User: A bulky tryptophan stands out on one helix of my target, an ester cyclase from Actinomycetes, near a loop rich in alanine and glycine. How do mutations in a 74-residue minibinder fare against this protein?

Target sequence: MSIEVNKEVARRYYEEFVNQRRLDVVDEIIAEDAVDEAAGGQGRDGFRQHATWLWETVEDVRTTITELVAEDDRVVVYWRMDGVHRGNMFGVPGTGRRFVGHSVSHLTFRDGQVVRYRVLPDRLGILQQVTP

Starting binder: GAEEIRRRLREILAKYGPDYLIDFLAWYLRRRYKELAASGDDSEEAREEMEEIELKLRILAEIAEELAEEEKAQ

In silico complex, binder last:
């Protein structure tokens, strides 16, 4: 599969699956044996559980991709999320504060489907907003 | 037992990083516990799973506290 296909699948992950709450998209874009290293989950259900956690933890969450960089079977996604801090995040119980969280994700692909997901969130940047 | 659970949790946290994973694991375990409690399943398997979840949650909390203290020492 081309890097352009992998980039499009990465866009669908954030824009369709996460932003539109489209759990059905998982069957199209996530491999059955995929590993979610951010949440330690296995398979498509692991990805659904991770997204459910995000929707419960960050109220009204909306993600925006700011940049995609791709090489071989990998896409690096610079993105941000806007939302309200409702659940436990980085050890802090929900504060009710609105925040903007910046993150970098690393997606690995096989045959146009995600097989591995990693994320490095700007923990300090988020904590400074929700616990000023 | 508790020592094996602690070892496994530390391995997972070292492999995937603790910042994000601790919050998710705690959420997942609490959610599973509530589901079992509400199910009416009185089986030995259900009781053993609930006891194991309680143990995992305690160990996760201990690990989180240890990591927070390590950060302050830096």
């Amino acid at each position: 599969m081309s890097i352009e296909v992998n980039k499009e699948v990465a866009r669908r992950y954030y824009e369709e699956f996460v932003n539109q709450r489209r759990l059905d998209v998982v069957d199209e874009i996530i491999a059955e044996d995929a590993v979610d290293e951010a949440a330690g989950g296995q398979g498509r259900d692991g990805f659904r559980q991770h997204a459910t956690w995000l929707w419960e933890t960050v109220e009204d969450v909306r993600t925006t991709i700011t940049e995609l960089v791709a090489e071989d079977d990998r896409v690096v996604v610079y993105w941000r999320m806007d939302g309200v801090h409702r659940g436990n995040m980085f050890g802090v119980p929900g504060t009710g504060r609105r925040f903007v969280g910046h993150s970098v994700s690393h997606l690995t692909f096989r045959d146009g489907q995600v097989v591995r997901y990693r994320v490095l969130p700007d923990r300090l940047g988020i904590l400074q907003q929700v616990t000023p | 037992g508790a020592e094996e659970i602690r070892r496994r949790l530390r391995e997972i946290l070292a492999k995937y990083g603790p910042d994000y994973l601790i919050d998710f694991l705690a959420w997942y375990l609490r959610r599973r516990y509530k589901e079992l409690a509400a199910s009416g399943d009185d089986s030995e398997e259900a009781r053993e799973e609930m006891e194991e979840i309680e143990l995992k949650l305690r160990i996760l909390a201990e690990i989180a506290e240890e990591l927070a203290e390590e950060e302050k020492a830096q």

Advisor: All structures and binding effects here are model predictions, and none is an experimental finding. Each trial is compared with the current lead, the best design so far, which at first is the starting binder.

User: What happens with L21I, in the loop after the binder's first helix, and F24Q, in its second helix?

Advisor: The pair is predicted to weaken binding. One mutation moves a side-chain branch and the other trades an aromatic ring for an amide. Neither this variant nor the starting binder docks convincingly, so the comparison is uncertain and no contact explains it.

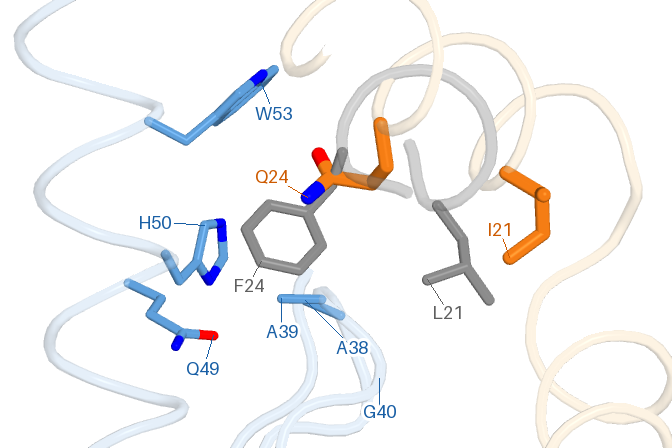
F24Q and L21I near target Ala38, Trp53 and their neighbours, with old side chains gray, new ones orange and target residues blue. Here and below, any dashes link polar atoms that lie close in one sampled model; only those that persist from model to model count as bonds in the text.

User: What about D23K in the second helix with E71Y in the third?

Advisor: These are expected to reduce affinity. Two negative charges give way to a positive one and a ring, but the binder's placement remains too uncertain to say why that hurts.

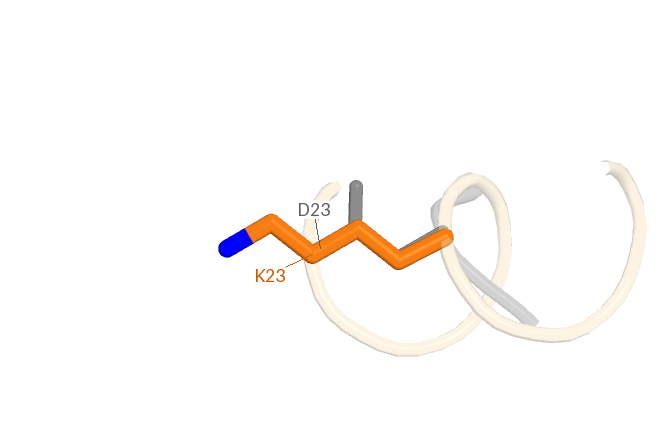
D23K, with the old binder laid onto the new pose and no target residue close enough to draw.

User: Suppose Y16N in the first helix and D19E in the loop join F24Q and E71F?

Advisor: The modelled interaction gets weaker. Two aromatic rings go, another arrives and an acidic side chain lengthens. Without a reliable pose, none can be singled out.

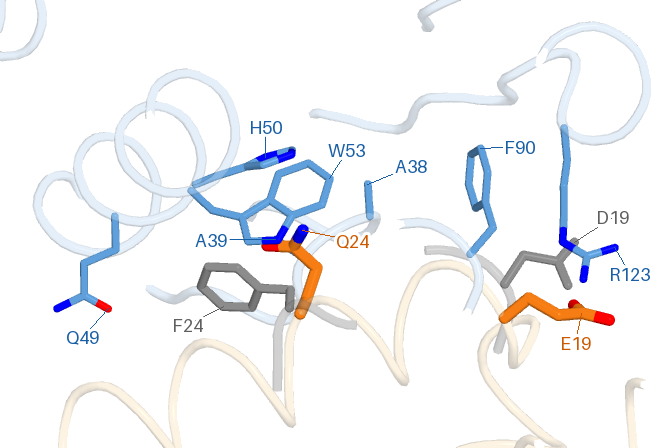
F24Q and D19E near target residues including Ala38, Trp53, Phe90 and Arg123.

User: And D19S alone?

Advisor: It is predicted to be damaging. Serine removes a charge from the binder's loop while staying small and polar, and the docking remains unresolved.

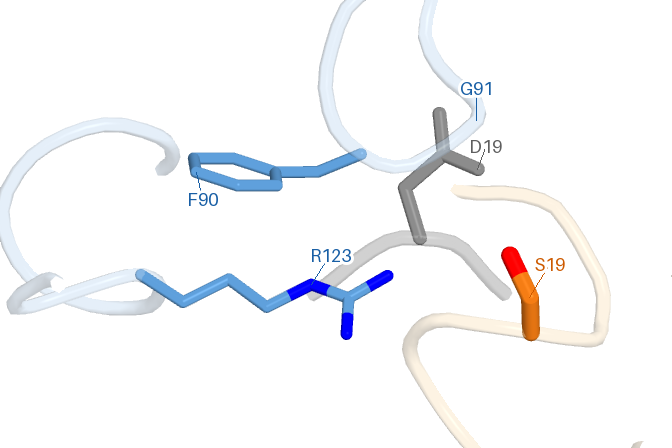
D19S near target Phe90, Gly91 and Arg123, with the old binder laid onto the new pose.

User: How does F24E fare?

Advisor: Predicted affinity falls. Losing a hydrophobic ring or gaining a charge could be responsible, though there are no trustworthy contacts to test either idea.

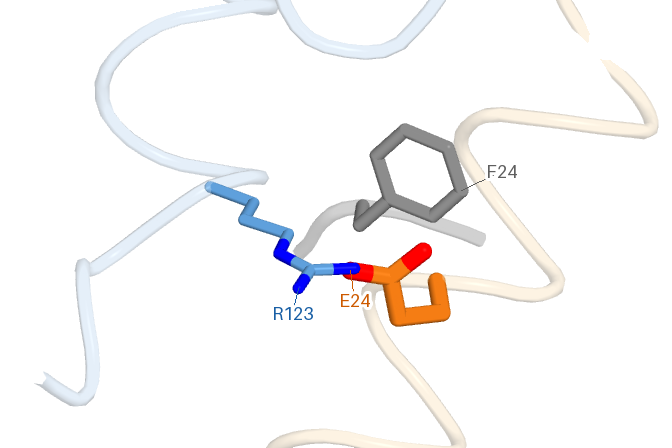
F24E near target Arg123, with the old binder laid onto the new pose.

User: What about F24I, R30E and R31A in the second helix, plus E71K?

Advisor: Together they are predicted to weaken binding. Binder position 24 stays hydrophobic, but two charges reverse and another disappears. The placement is again doubtful, leaving the cause open.

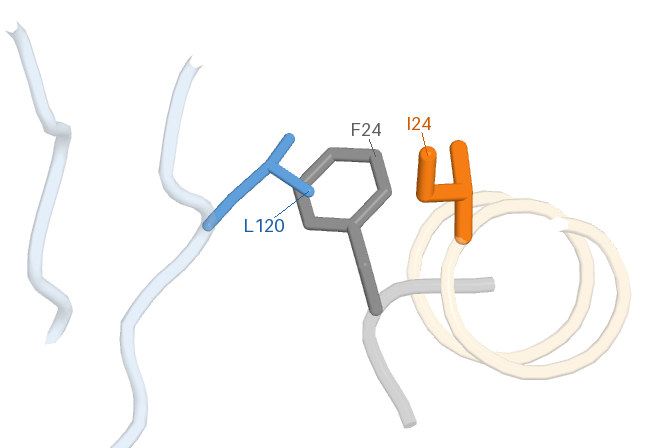
F24I near target Leu120, with the old binder laid onto the new pose.

User: What does Y16D do?

Advisor: It is predicted to be tolerated, with essentially no change. Since neither design has a dependable pose, this says little about whether the tyrosine would matter in a well-seated binder.

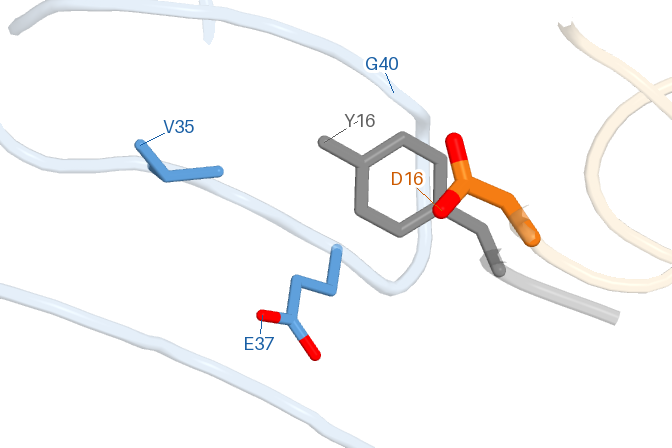
Y16D near target Val35, Glu37 and Gly40.

User: And W27Q in the second helix with E71D?

Advisor: The modelled interaction gets weaker. The binder loses its only tryptophan and an acidic side chain shortens, but no credible interface ties the result to either mutation.

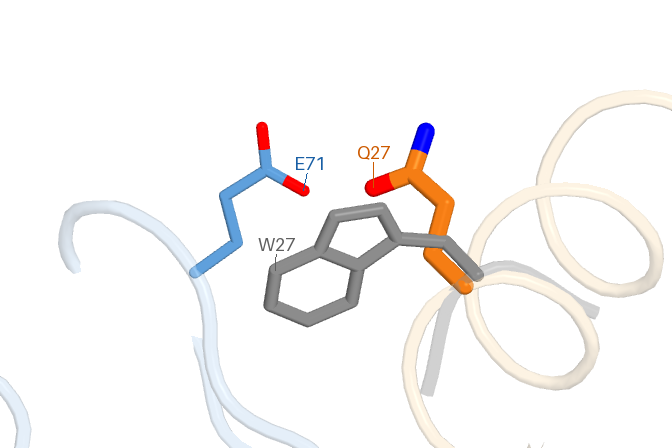
W27Q near the target's Glu71, with the old binder laid onto the new pose.

User: What about A37E, farther along the second helix?

Advisor: This is expected to reduce affinity. A methyl group becomes a longer, charged side chain, and the uncertain docking offers no explanation.

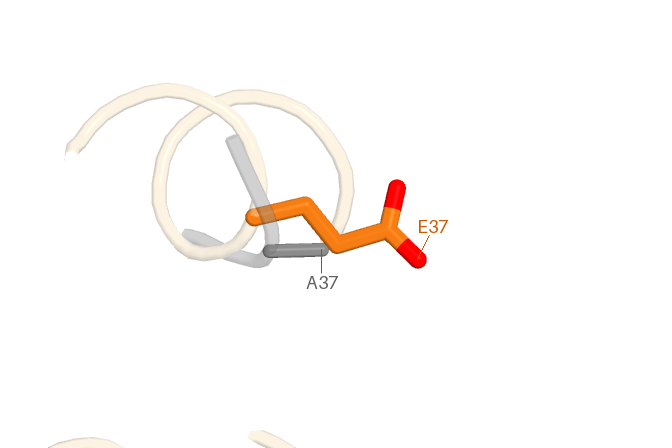
A37E, with the old binder laid onto the new pose and no target residue close enough to draw.

User: How do D23Q and R31Q do together?

Advisor: They are predicted to be damaging. Two opposite charges become neutral amides, again without a pose firm enough to interpret. The starting binder remains the current lead.

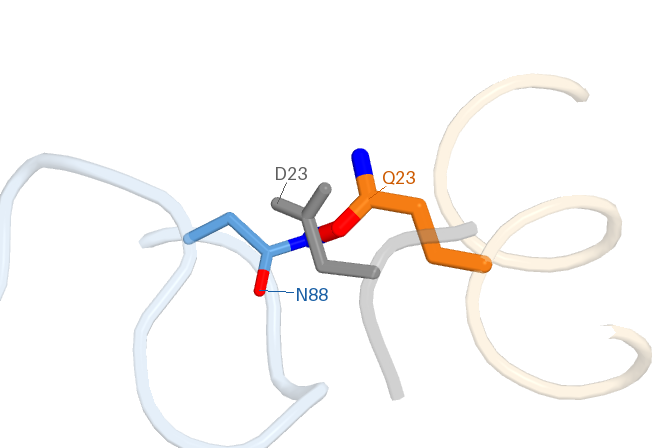
D23Q near target Asn88, with the old binder laid onto the new pose.

User: What happens with I12K in the first helix and L21N in the loop?

Advisor: The pair is predicted to strengthen binding greatly, and both mutations enter the current lead. A defined pose appears, in which binder Asn21 forms a backbone-to-backbone hydrogen bond with target Ala38 and rests against target Trp53. Binder Lys12 makes no lasting contact.

Asparagine readily adopts turn conformations, so it may help the loop present its backbone to the target. That is an inference, and neither mutation is tested alone.

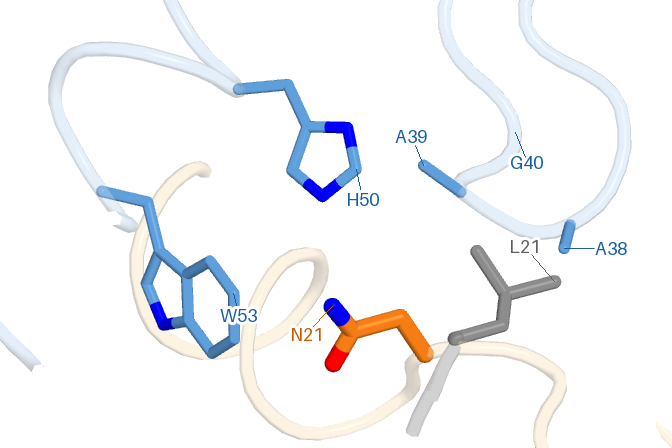
L21N near target Ala38, Ala39, Gly40, His50 and Trp53.

User: On that design, what does D19F do?

Advisor: It is expected to enhance affinity, and it is carried forward. Binder Asp19 lay against target Pro121. Phe19 instead packs along the target strand at Arg118, Val119 and Leu120, and its backbone hydrogen-bonds to that of target Ala38. A broad ring plausibly suits the nonpolar parts of this strand better than a short acid does.

Other binder residues adjust too. Lys12 gains a hydrogen bond to the backbone of target Gly40, and Tyr16 settles against that glycine. Asn21 now packs against target Ala38, while Tyr20 loses its contact there.

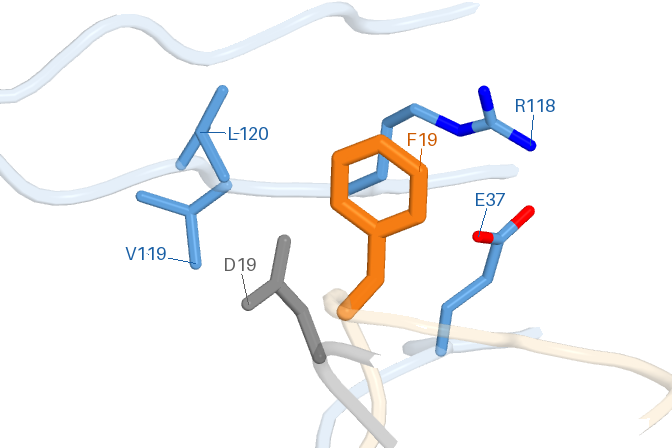
D19F near target Glu37, Arg118, Val119 and Leu120, with the old binder laid onto the new pose.

User: What about F19V, N21Q, D23G and R31Q together?

Advisor: The modelled interaction gets much weaker, and the binder no longer docks reliably. In the current lead, Phe19 and Asn21 both hold target Ala38. Binder Asp23 touches target Asn88 and Met89 and hydrogen-bonds to the backbone of Phe90 and Gly91, while binder Arg31 forms a salt bridge with target Glu56. All four change at once, so the blame cannot be divided.

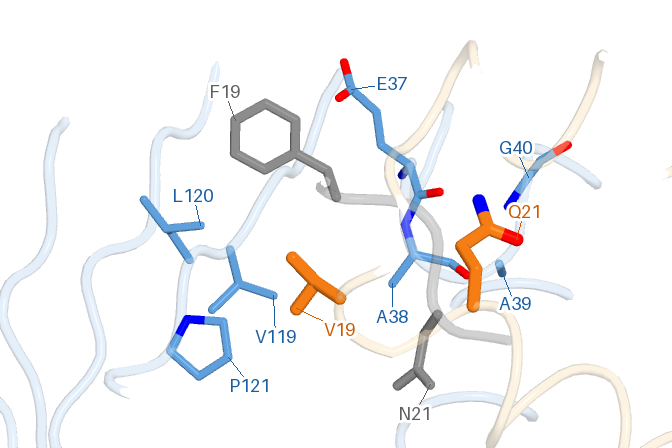
F19V and N21Q near target Glu37 to Gly40 and Val119 to Pro121, with the variant laid onto the earlier design's pose.

User: And K12T, F19L, N21D and E71W?

Advisor: This set is predicted to be severely damaging. Binder Thr12 loses lysine's hydrogen bond to target Gly40, and binder Trp71 loses glutamate's salt bridge with target Arg123. Leu19 leaves the target strand and only grazes Arg123. Asp21 still touches target Ala38 but no longer Trp53, and both backbone hydrogen bonds to Ala38 disappear. Any of these losses could contribute.

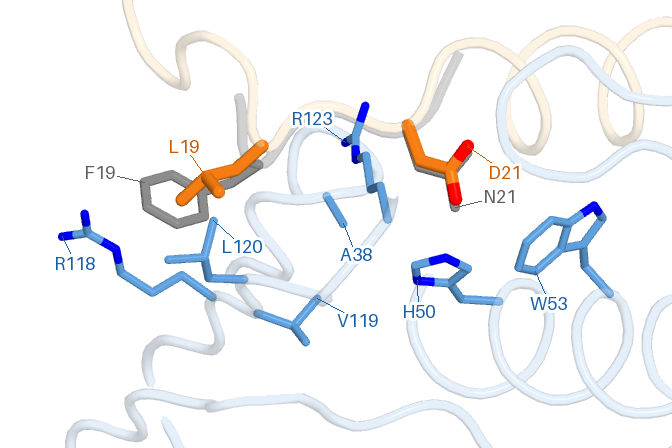
F19L and N21D near target residues including Ala38, Trp53, Leu120 and Arg123.

User: What does F19L do by itself?

Advisor: It is predicted to weaken binding sharply. Binder Leu19 lies against target Arg123, giving up the strand contacts and the hydrogen bond to Ala38. The loss spreads: binder Asn21 releases target Ala38 and binder Lys12 loses its bond to Gly40, although binder Tyr20 returns to Ala38.

Hydrophobicity alone therefore seems insufficient here. The size and flat shape of phenylalanine may position the whole loop for backbone pairing.

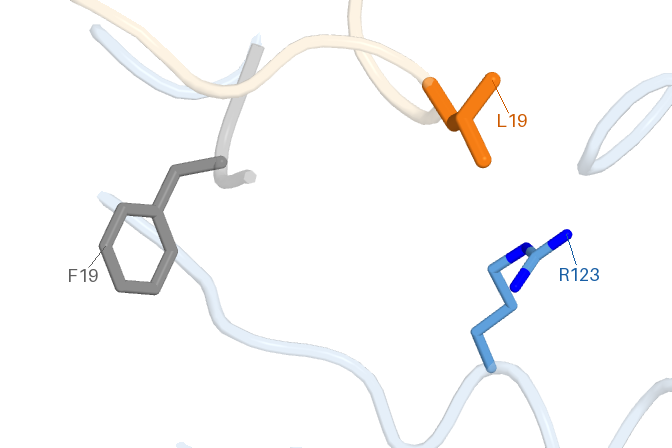
F19L near target Arg123, with the old binder laid onto the new pose.

User: How about F19K, D23H, W27T and E71Y?

Advisor: They are expected to reduce affinity greatly, and no convincing pose survives. Besides altering binder Phe19, Asp23 and Glu71, this removes Trp27, which spans target Gln49, Thr52, Trp53 and Glu56 and hydrogen-bonds to that glutamate. Threonine is probably too small to cover the same stretch of helix, but its share of the damage is unknown.

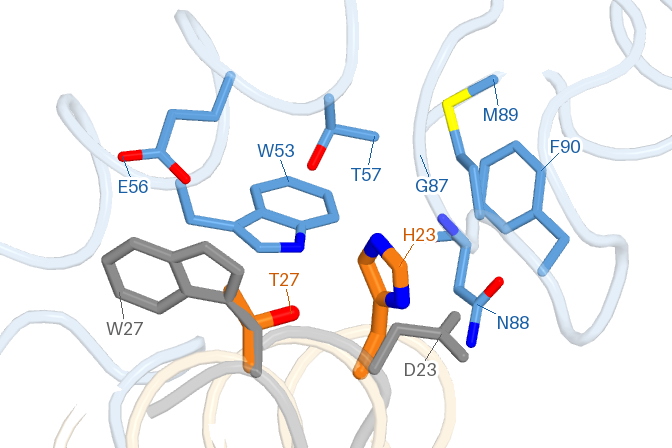
W27T and D23H near target Trp53, Glu56, Thr57 and Gly87 to Phe90, with the variant laid onto the earlier design's pose.

User: What happens with F19D and N21G?

Advisor: The modelled interaction gets far weaker, and the pose shifts. Binder Asp19 touches target Phe90 and forms a salt bridge with Arg123, while binder Gly21 only brushes target Ala38 and Ala39. Binder Tyr20 moves from target Gly40 to Val119 and Pro121.

Both backbone bonds to Ala38 are gone, and the new salt bridge evidently does not compensate. Glycine may also leave the loop too flexible.

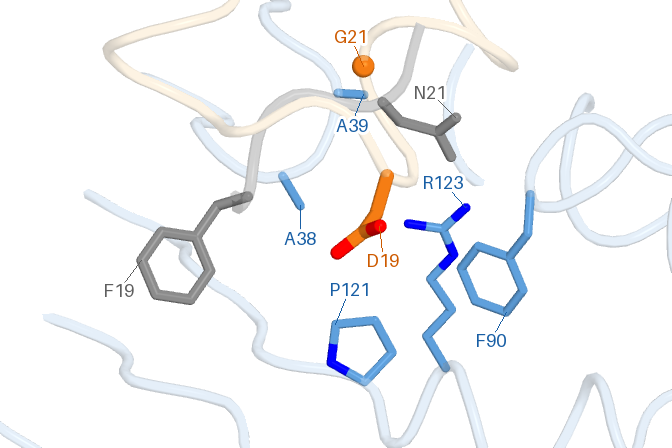
F19D and N21G near target Ala38, Ala39, Phe90, Pro121 and Arg123, with the old binder laid onto the new pose.

User: What about I22L, L25Q and R30Q in the second helix, with K72A in the third?

Advisor: The combination is predicted to be advantageous and becomes the current lead. Binder Leu25 had no stable target contact, whereas Gln25 hydrogen-bonds to the backbone of target Ala38 and Ala39. Binder positions 22 and 72 stay clear of the target, Gln30 drops arginine's faint contact with target Asn88, and Asn21 loses its packing on target Trp53.

Gln25 is the likeliest contributor, since its amide can satisfy exposed backbone groups and leucine's side chain cannot. No trial isolates it, however.

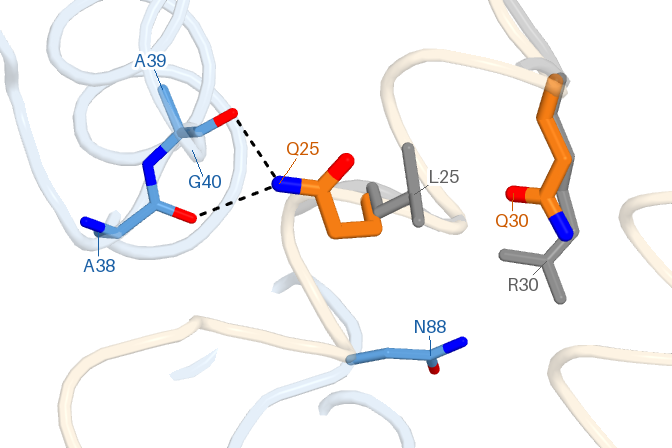
L25Q and R30Q near target Ala38, Ala39, Gly40 and Asn88.

User: Which design is best overall?

Advisor: It is the one carrying I12K, D19F, L21N, I22L, L25Q, R30Q and K72A. Its predicted binding is far stronger than the starting binder's, and its interface is modelled with confidence.

Final binder: GAEEIRRRLREKLAKYGPFYNLDFQAWYLQRRYKELAASGDDSEEAREEMEEIELKLRILAEIAEELAEEEAAQ

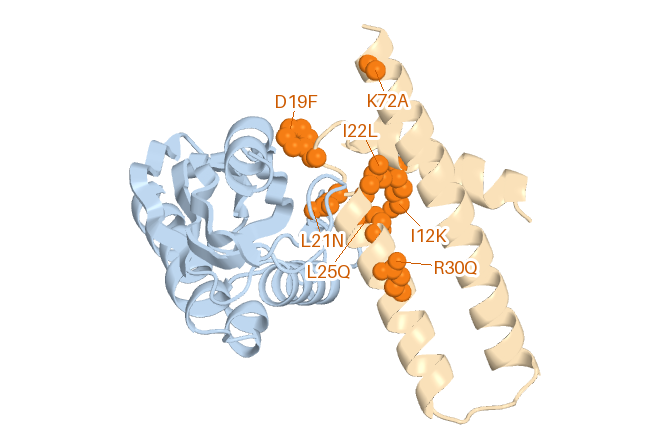
The whole final complex, with the target pale blue, the binder pale orange and side chains that differ from the start as orange spheres.

User: So what does this target want from a binder?

Advisor: The predictions favor hydrogen bonds to the exposed backbone of target Ala38 to Gly40, with aromatic packing on either side. Binder Phe19 has the clearest support, covering target Arg118 to Leu120 while its backbone pairs with Ala38. A turn-friendly asparagine at 21 shares that pairing, and long polar side chains, Gln25 and Lys12, reach the same target loop.

On the target helix bearing Trp53, the modelled interface uses large rings: binder Phe24, Trp27 and Tyr28. Binder Asp23 bonds to the backbone of target Phe90 and Gly91, while binder Tyr16, Pro18 and Tyr20 add packing around the target's Gly40 and Leu120. These roles rest mainly on contacts, without single mutations in a well-docked binder to confirm them.

The predictions argue against replacing Phe19, even with leucine, and against trading the Ala38 backbone bonds for a salt bridge to target Arg123. They also discourage replacing Asn21, Asp23 or Trp27, though that evidence comes from combined mutations.